Editing a nanobody against an Ignicoccus PIN domain protein

The starting design is a nanobody that sets all three binding loops against a largely helical face of a PIN domain-containing protein from Ignicoccus.

Target: MVAKGEAKVYLDGNVLLAASTLEDKLHDETVEFLDLVKKADWELVIGTPILLELEQLLYLGDMGWFRLRHALSALPKYEIKIIEDDHKKVLELANEYLNERVLSEKYFTNLLVIASATLGDVDYLVSWDSRRMANKSVVTAVNRVNLNKKLREIEIVTPKRLSQIIKEEVL

Starting nanobody: EVQLVESGGGLVQAGGSLGLSCSASGLSFGIFSMGWYRQAPGKQREFVARIALYGITYYADTVKGRFTISRDNAKNTVYLQMNSLKPEDTAVYYCSSLLLNGKEYWGQGTLVTVSS

Co-folded model of the target and the binder:
């Protein structure tokens, strides 16, 4: 449960990319979501795993470079702050999630994102990925590990779901 | 105003080595990546090497194994160590920097000439 005006929201890479890519089918809904977060005076953040994901665009030629520059320009546009991650602790927690079988090894990048958000003490991790991120089973498994390690619980939701929460409970 | 200043260019014989450096100043945002491009006479500017925020490196196939890029974050400086130089490496070498606001900046270039 998060009080109005105190929430910290961590954006998964797909949210940032959708907001910065006009041709993305989720673009308009993602921009509307980010505007709602700003209206609520909530804080937007990303961490190291998101920056590493953006780096991968460098391999995709001119279109990748174009998308990278637009994604980075969205950071000041939406006042998105970058968390100073302890890279070793993020990796250690992601491995704990893997050892507890929160997700399979081929989704280790998702576990890094979840670990970064958890260690950043965010209230919501927001992702369009409803199968591997914004999923009740995943959230339950994550929070079991978090509680065992005396870390804060985290909610992982879609932009659509968090937009509903903001409209109904905050604004 | 962001400024990138290259140094280290010059004349070297084939098979030789040369080190380039590039320092960034006037930064209002952090650096996402720094890199090197080159342009030979009559050719298009081409990618040479890039080093990303956390030290991951990328190289053009034509220089892989011969060139090494590195970065000193405290000095906002990128280095390019060029070994086993060939005449076809002759070019003006440009430093580039991509900042965390998505804007890209370029240096003036430094000439590298590799003689037979």
């Amino acid at each position: 449960m998060v009080a109005k005006g105190e929430a910290k929201v961590y954006l998964d890479g797909n949210v940032l990319l959708a907001a910065s890519t006009l041709e993305d089918k989720l673009h308009d809904e993602t921009v509307e979501f980010l505007d709602l977060v700003k209206k609520a005076d909530w804080e937007l953040v990303i961490g190291t795993p998101i920056l590493l994901e953006l780096e991968q665009l460098l391999y995709l030629g001119d279109m990748g470079w174009f998308r990278l520059r637009h994604a980075l320009s969205a950071l000041p546009k939406y006042e998105i702050k970058i968390i100073e991650d302890d890279h070793k602790k993020v990796l250690e927690l992601a491995n704990e999630y893997l050892n507890e079988r929160v997700l399979s090894e081929k989704y280790f990048t998702n576990l890094l994102v979840i670990a970064s958000a958890t260690l950043g003490d965010v209230d919501y991790l927001v992702s369009w990925d409803s199968r591997r991120m914004a999923n009740k089973s995943v959230v339950t498994a994550v929070n079991r590990v978090n509680l065992n390690k005396k870390l804060r619980e985290i909610e992982i939701v879609t932009p659509k779901r968090l937009s509903q929460i903001i409209k109904e409970e905050v604004l | 105003e962001v400024q990138l200043v290259e140094s280290g260019g010059g004349l070297v014989q084939a098979g030789g080595s040369l080190g380039l450096s590039c320092s960034a100043s006037g930064l209002s945002f952090g650096i996402f990546s720094m890199g090197w491009y080159r342009q030979a006479p009559g050719k298009q500017r081409e990618f040479v090497a890039r080093i990303a925020l956390y030290g991951i490196t990328y190289y053009a196939d034509t220089v892989k194994g011969r060139f090494t890029i590195s970065r000193d974050n405290a000095k906002n400086t990128v280095y390019l160590q060029m070994n086993s130089l060939k005449p076809e490496d002759t070019a003006v070498y440009y430093c580039s920097s991509l900042l965390l606001n998505g804007k890209e900046y370029w240096g003036q270039g430094t000439l590298v000439t590799v003689s037979s």

Residues are numbered sequentially along each chain, not by an antibody scheme. In CDR1, F32 lies against target L54, E55, L68 and L72. CDR2 covers the target surface around E55, while L98 in CDR3 meets target W65, L68, R69 and L72. The structures and all effects on binding described here come from computation, not experiment. Each candidate is built from, and compared with, the best design so far, called the reference.

What does L53->F/Y58->I do? In CDR2, L53 hydrogen-bonds through its backbone to target E55, and Y58 rests on target L58 and Y59.

Prediction: The pair is expected to enhance affinity and becomes the reference. I58 keeps both neighbours, F53 loses the hydrogen bond, and binder F29 gains contact with target P76. Neither edit can be credited alone.

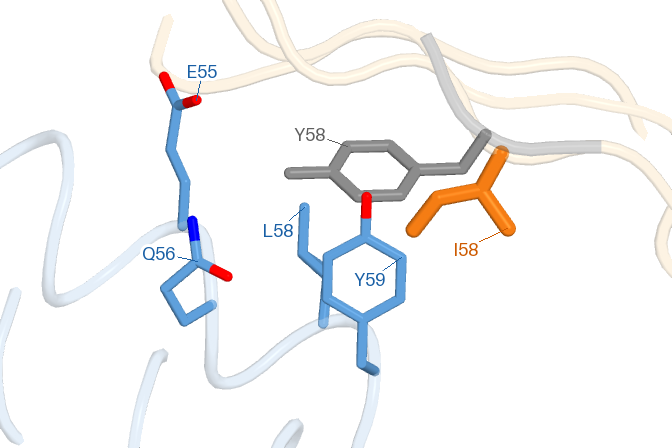
Y58->I beside target L58 and Y59, with the old side chain gray, the new one orange and target residues blue. The close-ups each come from a single predicted structure, whose polar contacts are dashed; only those that persist from model to model count as bonds in the text.

How does R50->M/L100->V fare? R50 in CDR2 leans on target L58 and W65, and L100 in CDR3 touches target I82.

Prediction: This candidate is far less likely to bind, by the model, and has no reliable pose. Lost charge or shorter reach could be responsible.

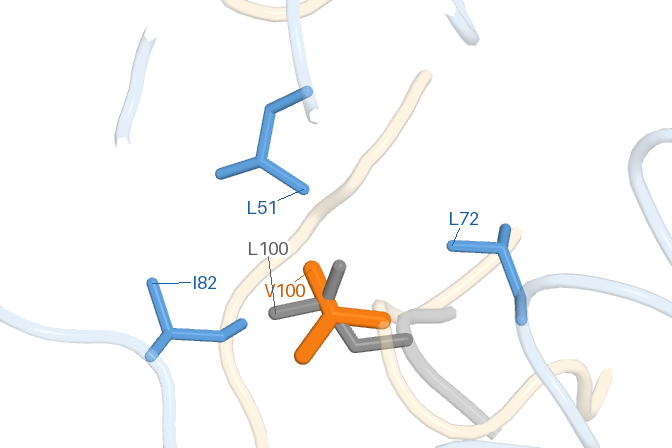
L100->V with target L51, L72 and I82.

What about I58->W/G102->A? Binder I58 contacts target L58 and Y59, while G102 in CDR3 grazes target R69, L72 and S73.

Prediction: The edits are predicted to diminish binding sharply, leaving the placement uncertain. Both add bulk, so crowding at either site is possible.

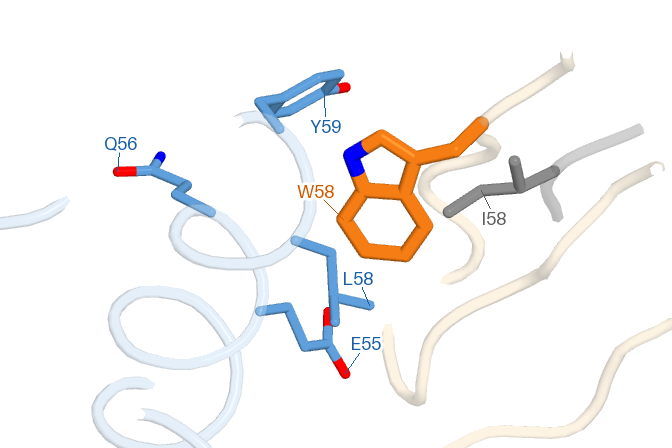
I58->W with target E55, Q56, L58 and Y59.

And I58->F/G102->Q, replacing the same two residues with the same target neighbours?

Prediction: Expected affinity falls steeply, and no dependable pose emerges. The effects of the ring and the longer polar side chain cannot be separated.

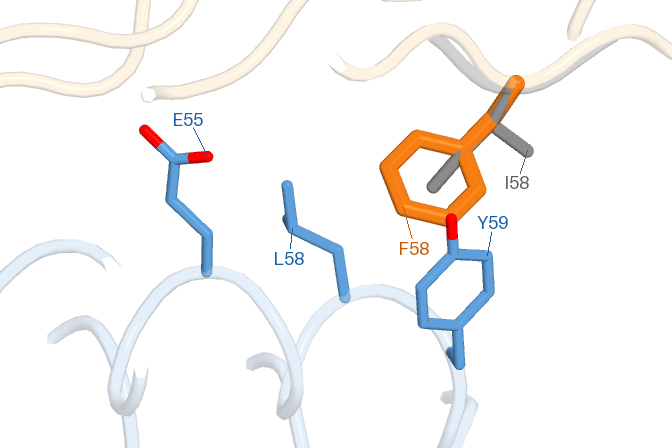
I58->F laid onto the reference pose, near target E55, L58 and Y59.

What follows from Y54->F? This CDR2 tyrosine lies against target T48, L51, L52 and E55, with a backbone hydrogen bond to E55.

Prediction: Modelled binding is about the same, so the reference stays. Phenylalanine keeps those contacts, and binder F32, F53 and L100 pick up target L51. The hydroxyl appears dispensable.

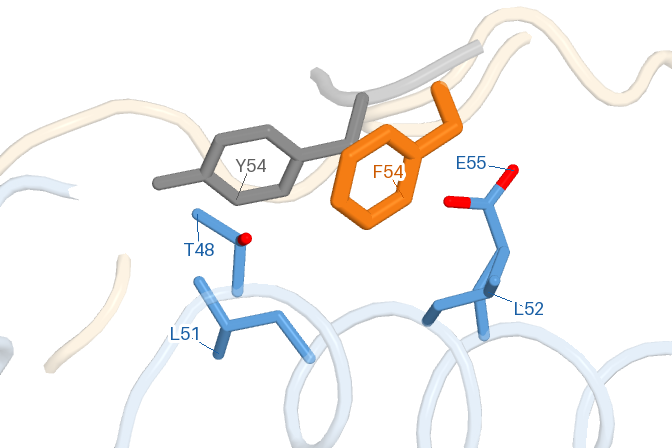
Y54->F with target T48, L51, L52 and E55.

How does F29->M/A52->R play out? F29 in CDR1 touches target P76, and A52 in CDR2 sits against target E55.

Prediction: The pair is expected to reduce affinity greatly, with no convincing placement. Arginine could complement glutamate but may not fit an alanine's space, and losing the F29 ring may also matter.

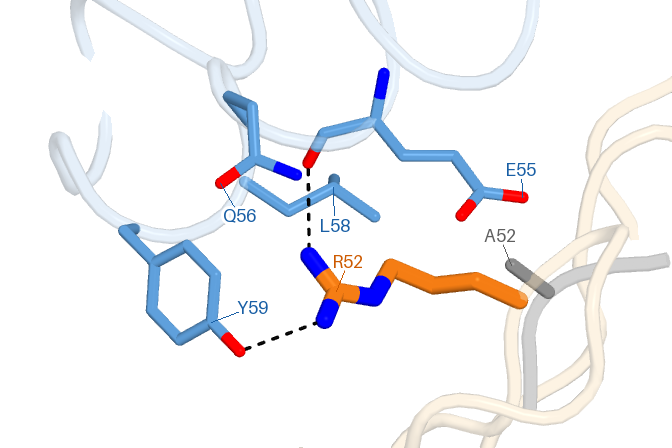
A52->R with target E55, Q56, L58 and Y59.

What does I56->T/I58->Y bring? I56 in CDR2 contacts target E55 and Y59, and I58 contacts target L58 and Y59.

Prediction: Computed binding hardly changes, and the reference stands. T56 and the F53 backbone hydrogen-bond to target E55, and binder Y54 to target T48. Lost packing may offset this, as Y58 leaves target L58 and Y54 leaves target L51.

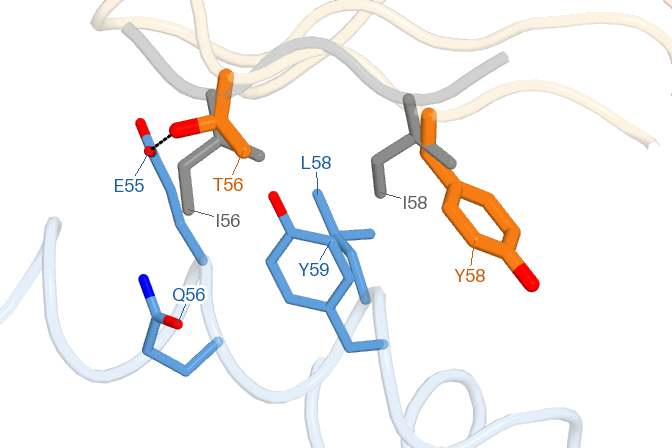
I56->T/I58->Y with target E55, Q56, L58 and Y59.

What if I56->N/I58->Y replaces those isoleucines over target E55, L58 and Y59?

Prediction: Expected affinity stays level, and the edits are dropped. N56 and the F53 backbone hydrogen-bond to target E55, Y58 keeps both neighbours, and binder Y54 trades target L51 for a bond to T48. Extra hydrogen bonds need not pay, perhaps because polar groups must first shed water.

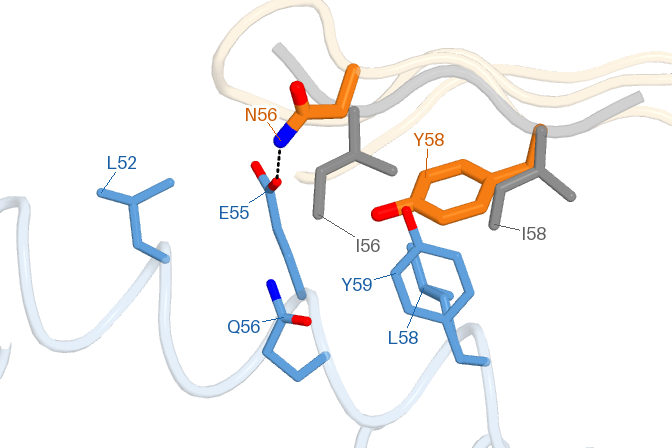
I56->N/I58->Y with target L52, E55, Q56, L58 and Y59.

Where does G55->T/L100->F lead? G55 in CDR2 skims target E55, and binder L100 meets target I82.

Prediction: This candidate is less likely to bind, by the model. F100 adds target L51, T55 still only brushes target E55, and the F53 backbone bonds to that glutamate. These contacts do not explain the decline.

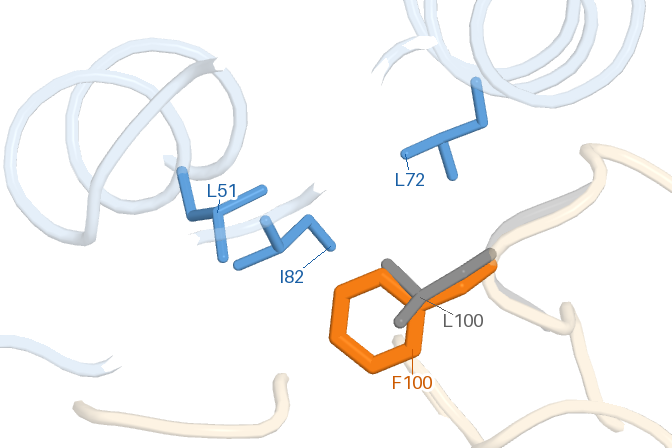
L100->F with target L51, L72 and I82.

What happens with F32->H/G102->P? Binder F32 nestles among target L54, E55, L68 and L72, and G102 lightly touches target R69, L72 and S73.

Prediction: The edits are predicted to diminish binding severely. The nanobody shifts pose, with P102 on target W65 and H32 lacking a steady partner. A polar ring may suit the leucines poorly, and proline may reshape CDR3.

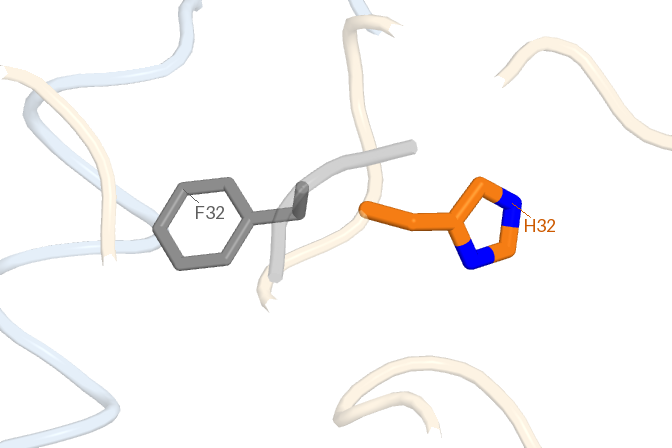
F32->H, with the old binder laid onto the new pose.

What does F32->G do alone, at that same leucine-rich patch?

Prediction: It is expected to reduce affinity substantially. G32 scarcely reaches target E55, although binder L100 gains target L72. The phenyl ring probably supplies essential hydrophobic packing, and glycine may also loosen the loop.

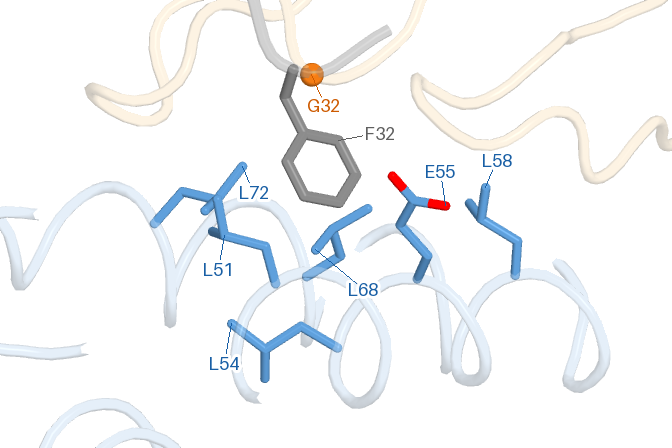
F32->G with target L51, L54, E55, L58, L68 and L72.

How about A52->H/L98->A? Binder A52 abuts target E55, and L98 spans target W65, L68, R69 and L72.

Prediction: Binding is much less likely, by the model, which finds no trustworthy pose. Histidine may crowd one site, or alanine may leave a gap at the other.

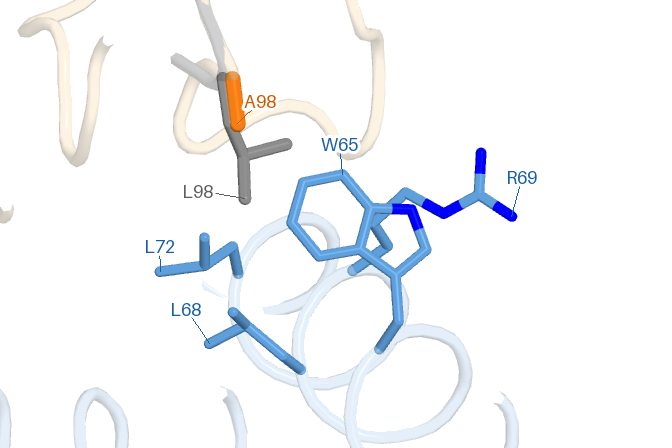
L98->A laid onto the reference pose, near target W65, L68, R69 and L72.

What comes of G102->D, where the glycine only skirts target R69, L72 and S73?

Prediction: Modelled binding drops sharply, and the pose is unresolved despite the nearby arginine. The site may tolerate a carboxylate poorly, or this loop may benefit from glycine's flexibility.

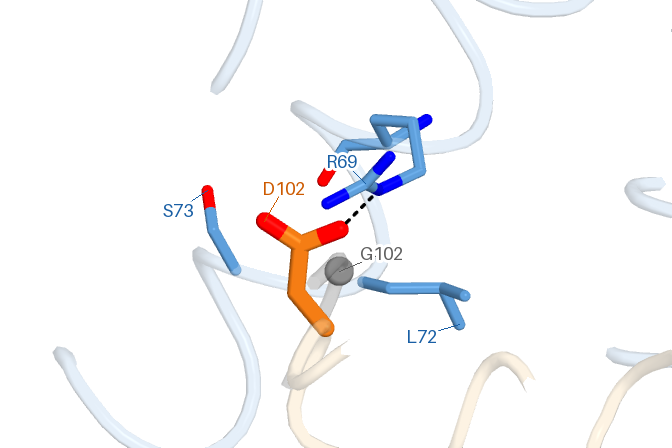
G102->D with target R69, L72 and S73.

What about I56->T by itself, replacing the isoleucine against target E55 and Y59?

Prediction: The edit is predicted to boost binding and joins the reference. Threonine keeps both contacts and adds side-chain and backbone hydrogen bonds to target E55, plausibly because it combines a branched shape with a hydroxyl. The earlier I56->T/I58->Y candidate differs only at binder position 58, so isoleucine is favored there alongside T56.

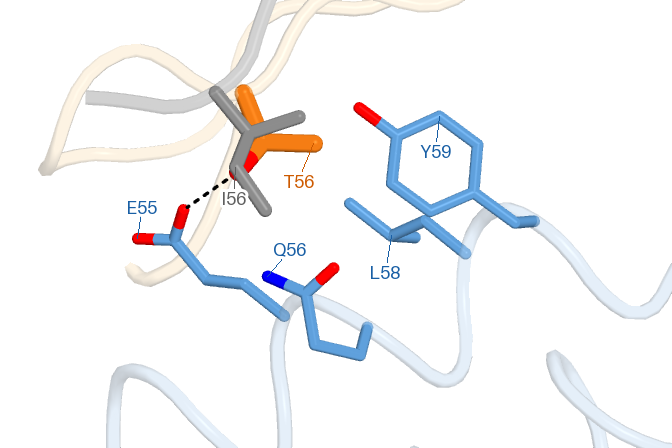
I56->T with target E55, Q56, L58 and Y59.

How does A52->G/F53->L turn out? Binder A52 presses on target E55, which F53 hardly reaches.

Prediction: The pair is expected to enhance affinity and is carried forward. G52 makes little contact, but the L53 and G55 backbones now hydrogen-bond to target E55. Binder T56 gains target L58, and binder S33 gains target W65 as E104 loses it. The smaller residues may let CDR2 settle around the glutamate, though their separate roles are unknown.

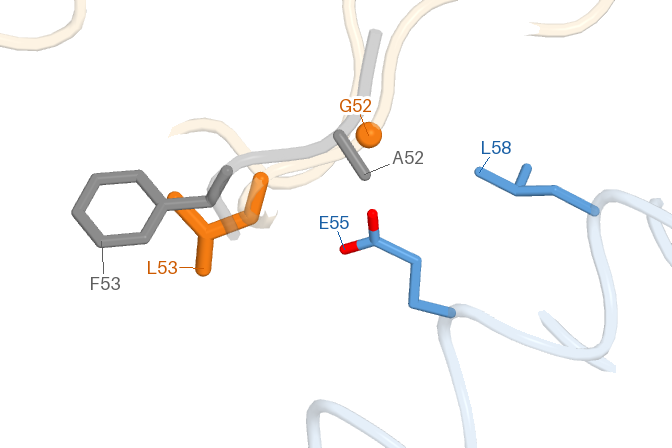
A52->G/F53->L with target E55 and L58.

What does S33->I/G102->N change? S33 in CDR1 touches target W65, and binder G102 lies at the fringe of target R69, L72 and S73.

Prediction: Expected affinity is essentially unchanged, so the reference holds. I33 adds target L58 and L68, while N102 hydrogen-bonds to target R69 and rests on L72 and S73. Other gains include a salt bridge from binder E104 to target R69. However, binder I58 loses both partners and L98 loses target L68, which may cancel the benefit.

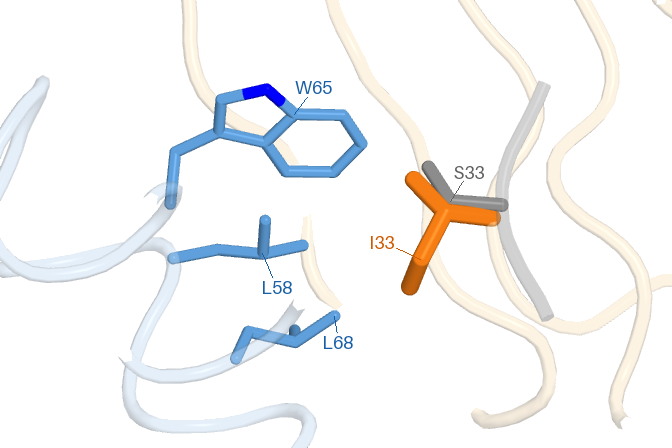
S33->I with target L58, W65 and L68.

How does F32->A/Y54->F fare? Binder F32 now contacts target L51, L54, E55, L68 and L72, and Y54 lies on target T48, L51, L52 and E55.

Prediction: The pair is predicted to diminish binding greatly. F54 keeps its contacts, but A32 merely grazes target L72, and binder N101 loses its backbone bond to target S73. Since Y54->F was neutral earlier, the missing F32 ring is the likelier cause.

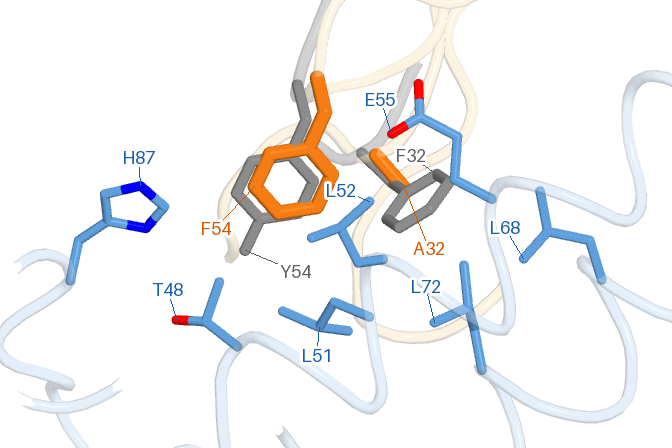
F32->A/Y54->F with target T48, L51, L52, E55, L68 and L72.

The best design carries A52->G/I56->T/Y58->I, with position 53 back to leucine. By the model, it is far more likely to bind than the start, and its interface is confidently predicted.

Final nanobody: EVQLVESGGGLVQAGGSLGLSCSASGLSFGIFSMGWYRQAPGKQREFVARIGLYGTTIYADTVKGRFTISRDNAKNTVYLQMNSLKPEDTAVYYCSSLLLNGKEYWGQGTLVTVSS

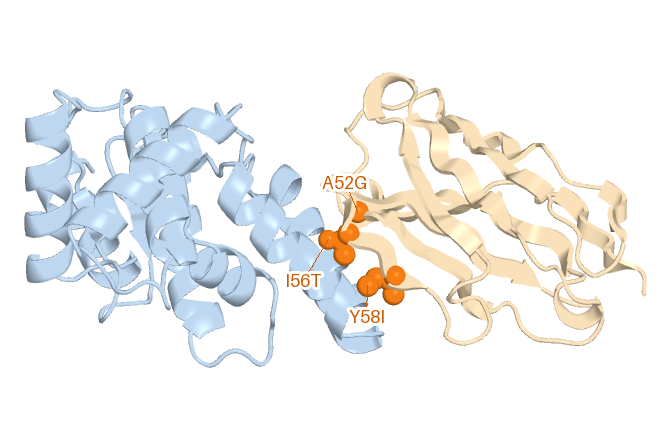
The final complex, with the target pale blue, the binder pale orange and side chains that differ from the start as orange spheres.

The predictions favor a binder that covers this target's leucines with hydrophobic side chains and surrounds target E55 with hydrogen bonds. On the binder, that means phenylalanine at 32, an aromatic ring at 54, threonine at 56 and isoleucine at 58, with G52 and L53 together in a loop whose backbone engages the glutamate. Binder R50, L98 and L100 also line the interface, though they were only changed in pairs.

The predictions argue against shrinking F32 or placing aspartate at 102 and, less directly, against bulk at 52. Glycine is the safest choice at 102, although asparagine is tolerated alongside I33. New contacts seem to offer little when they displace existing packing.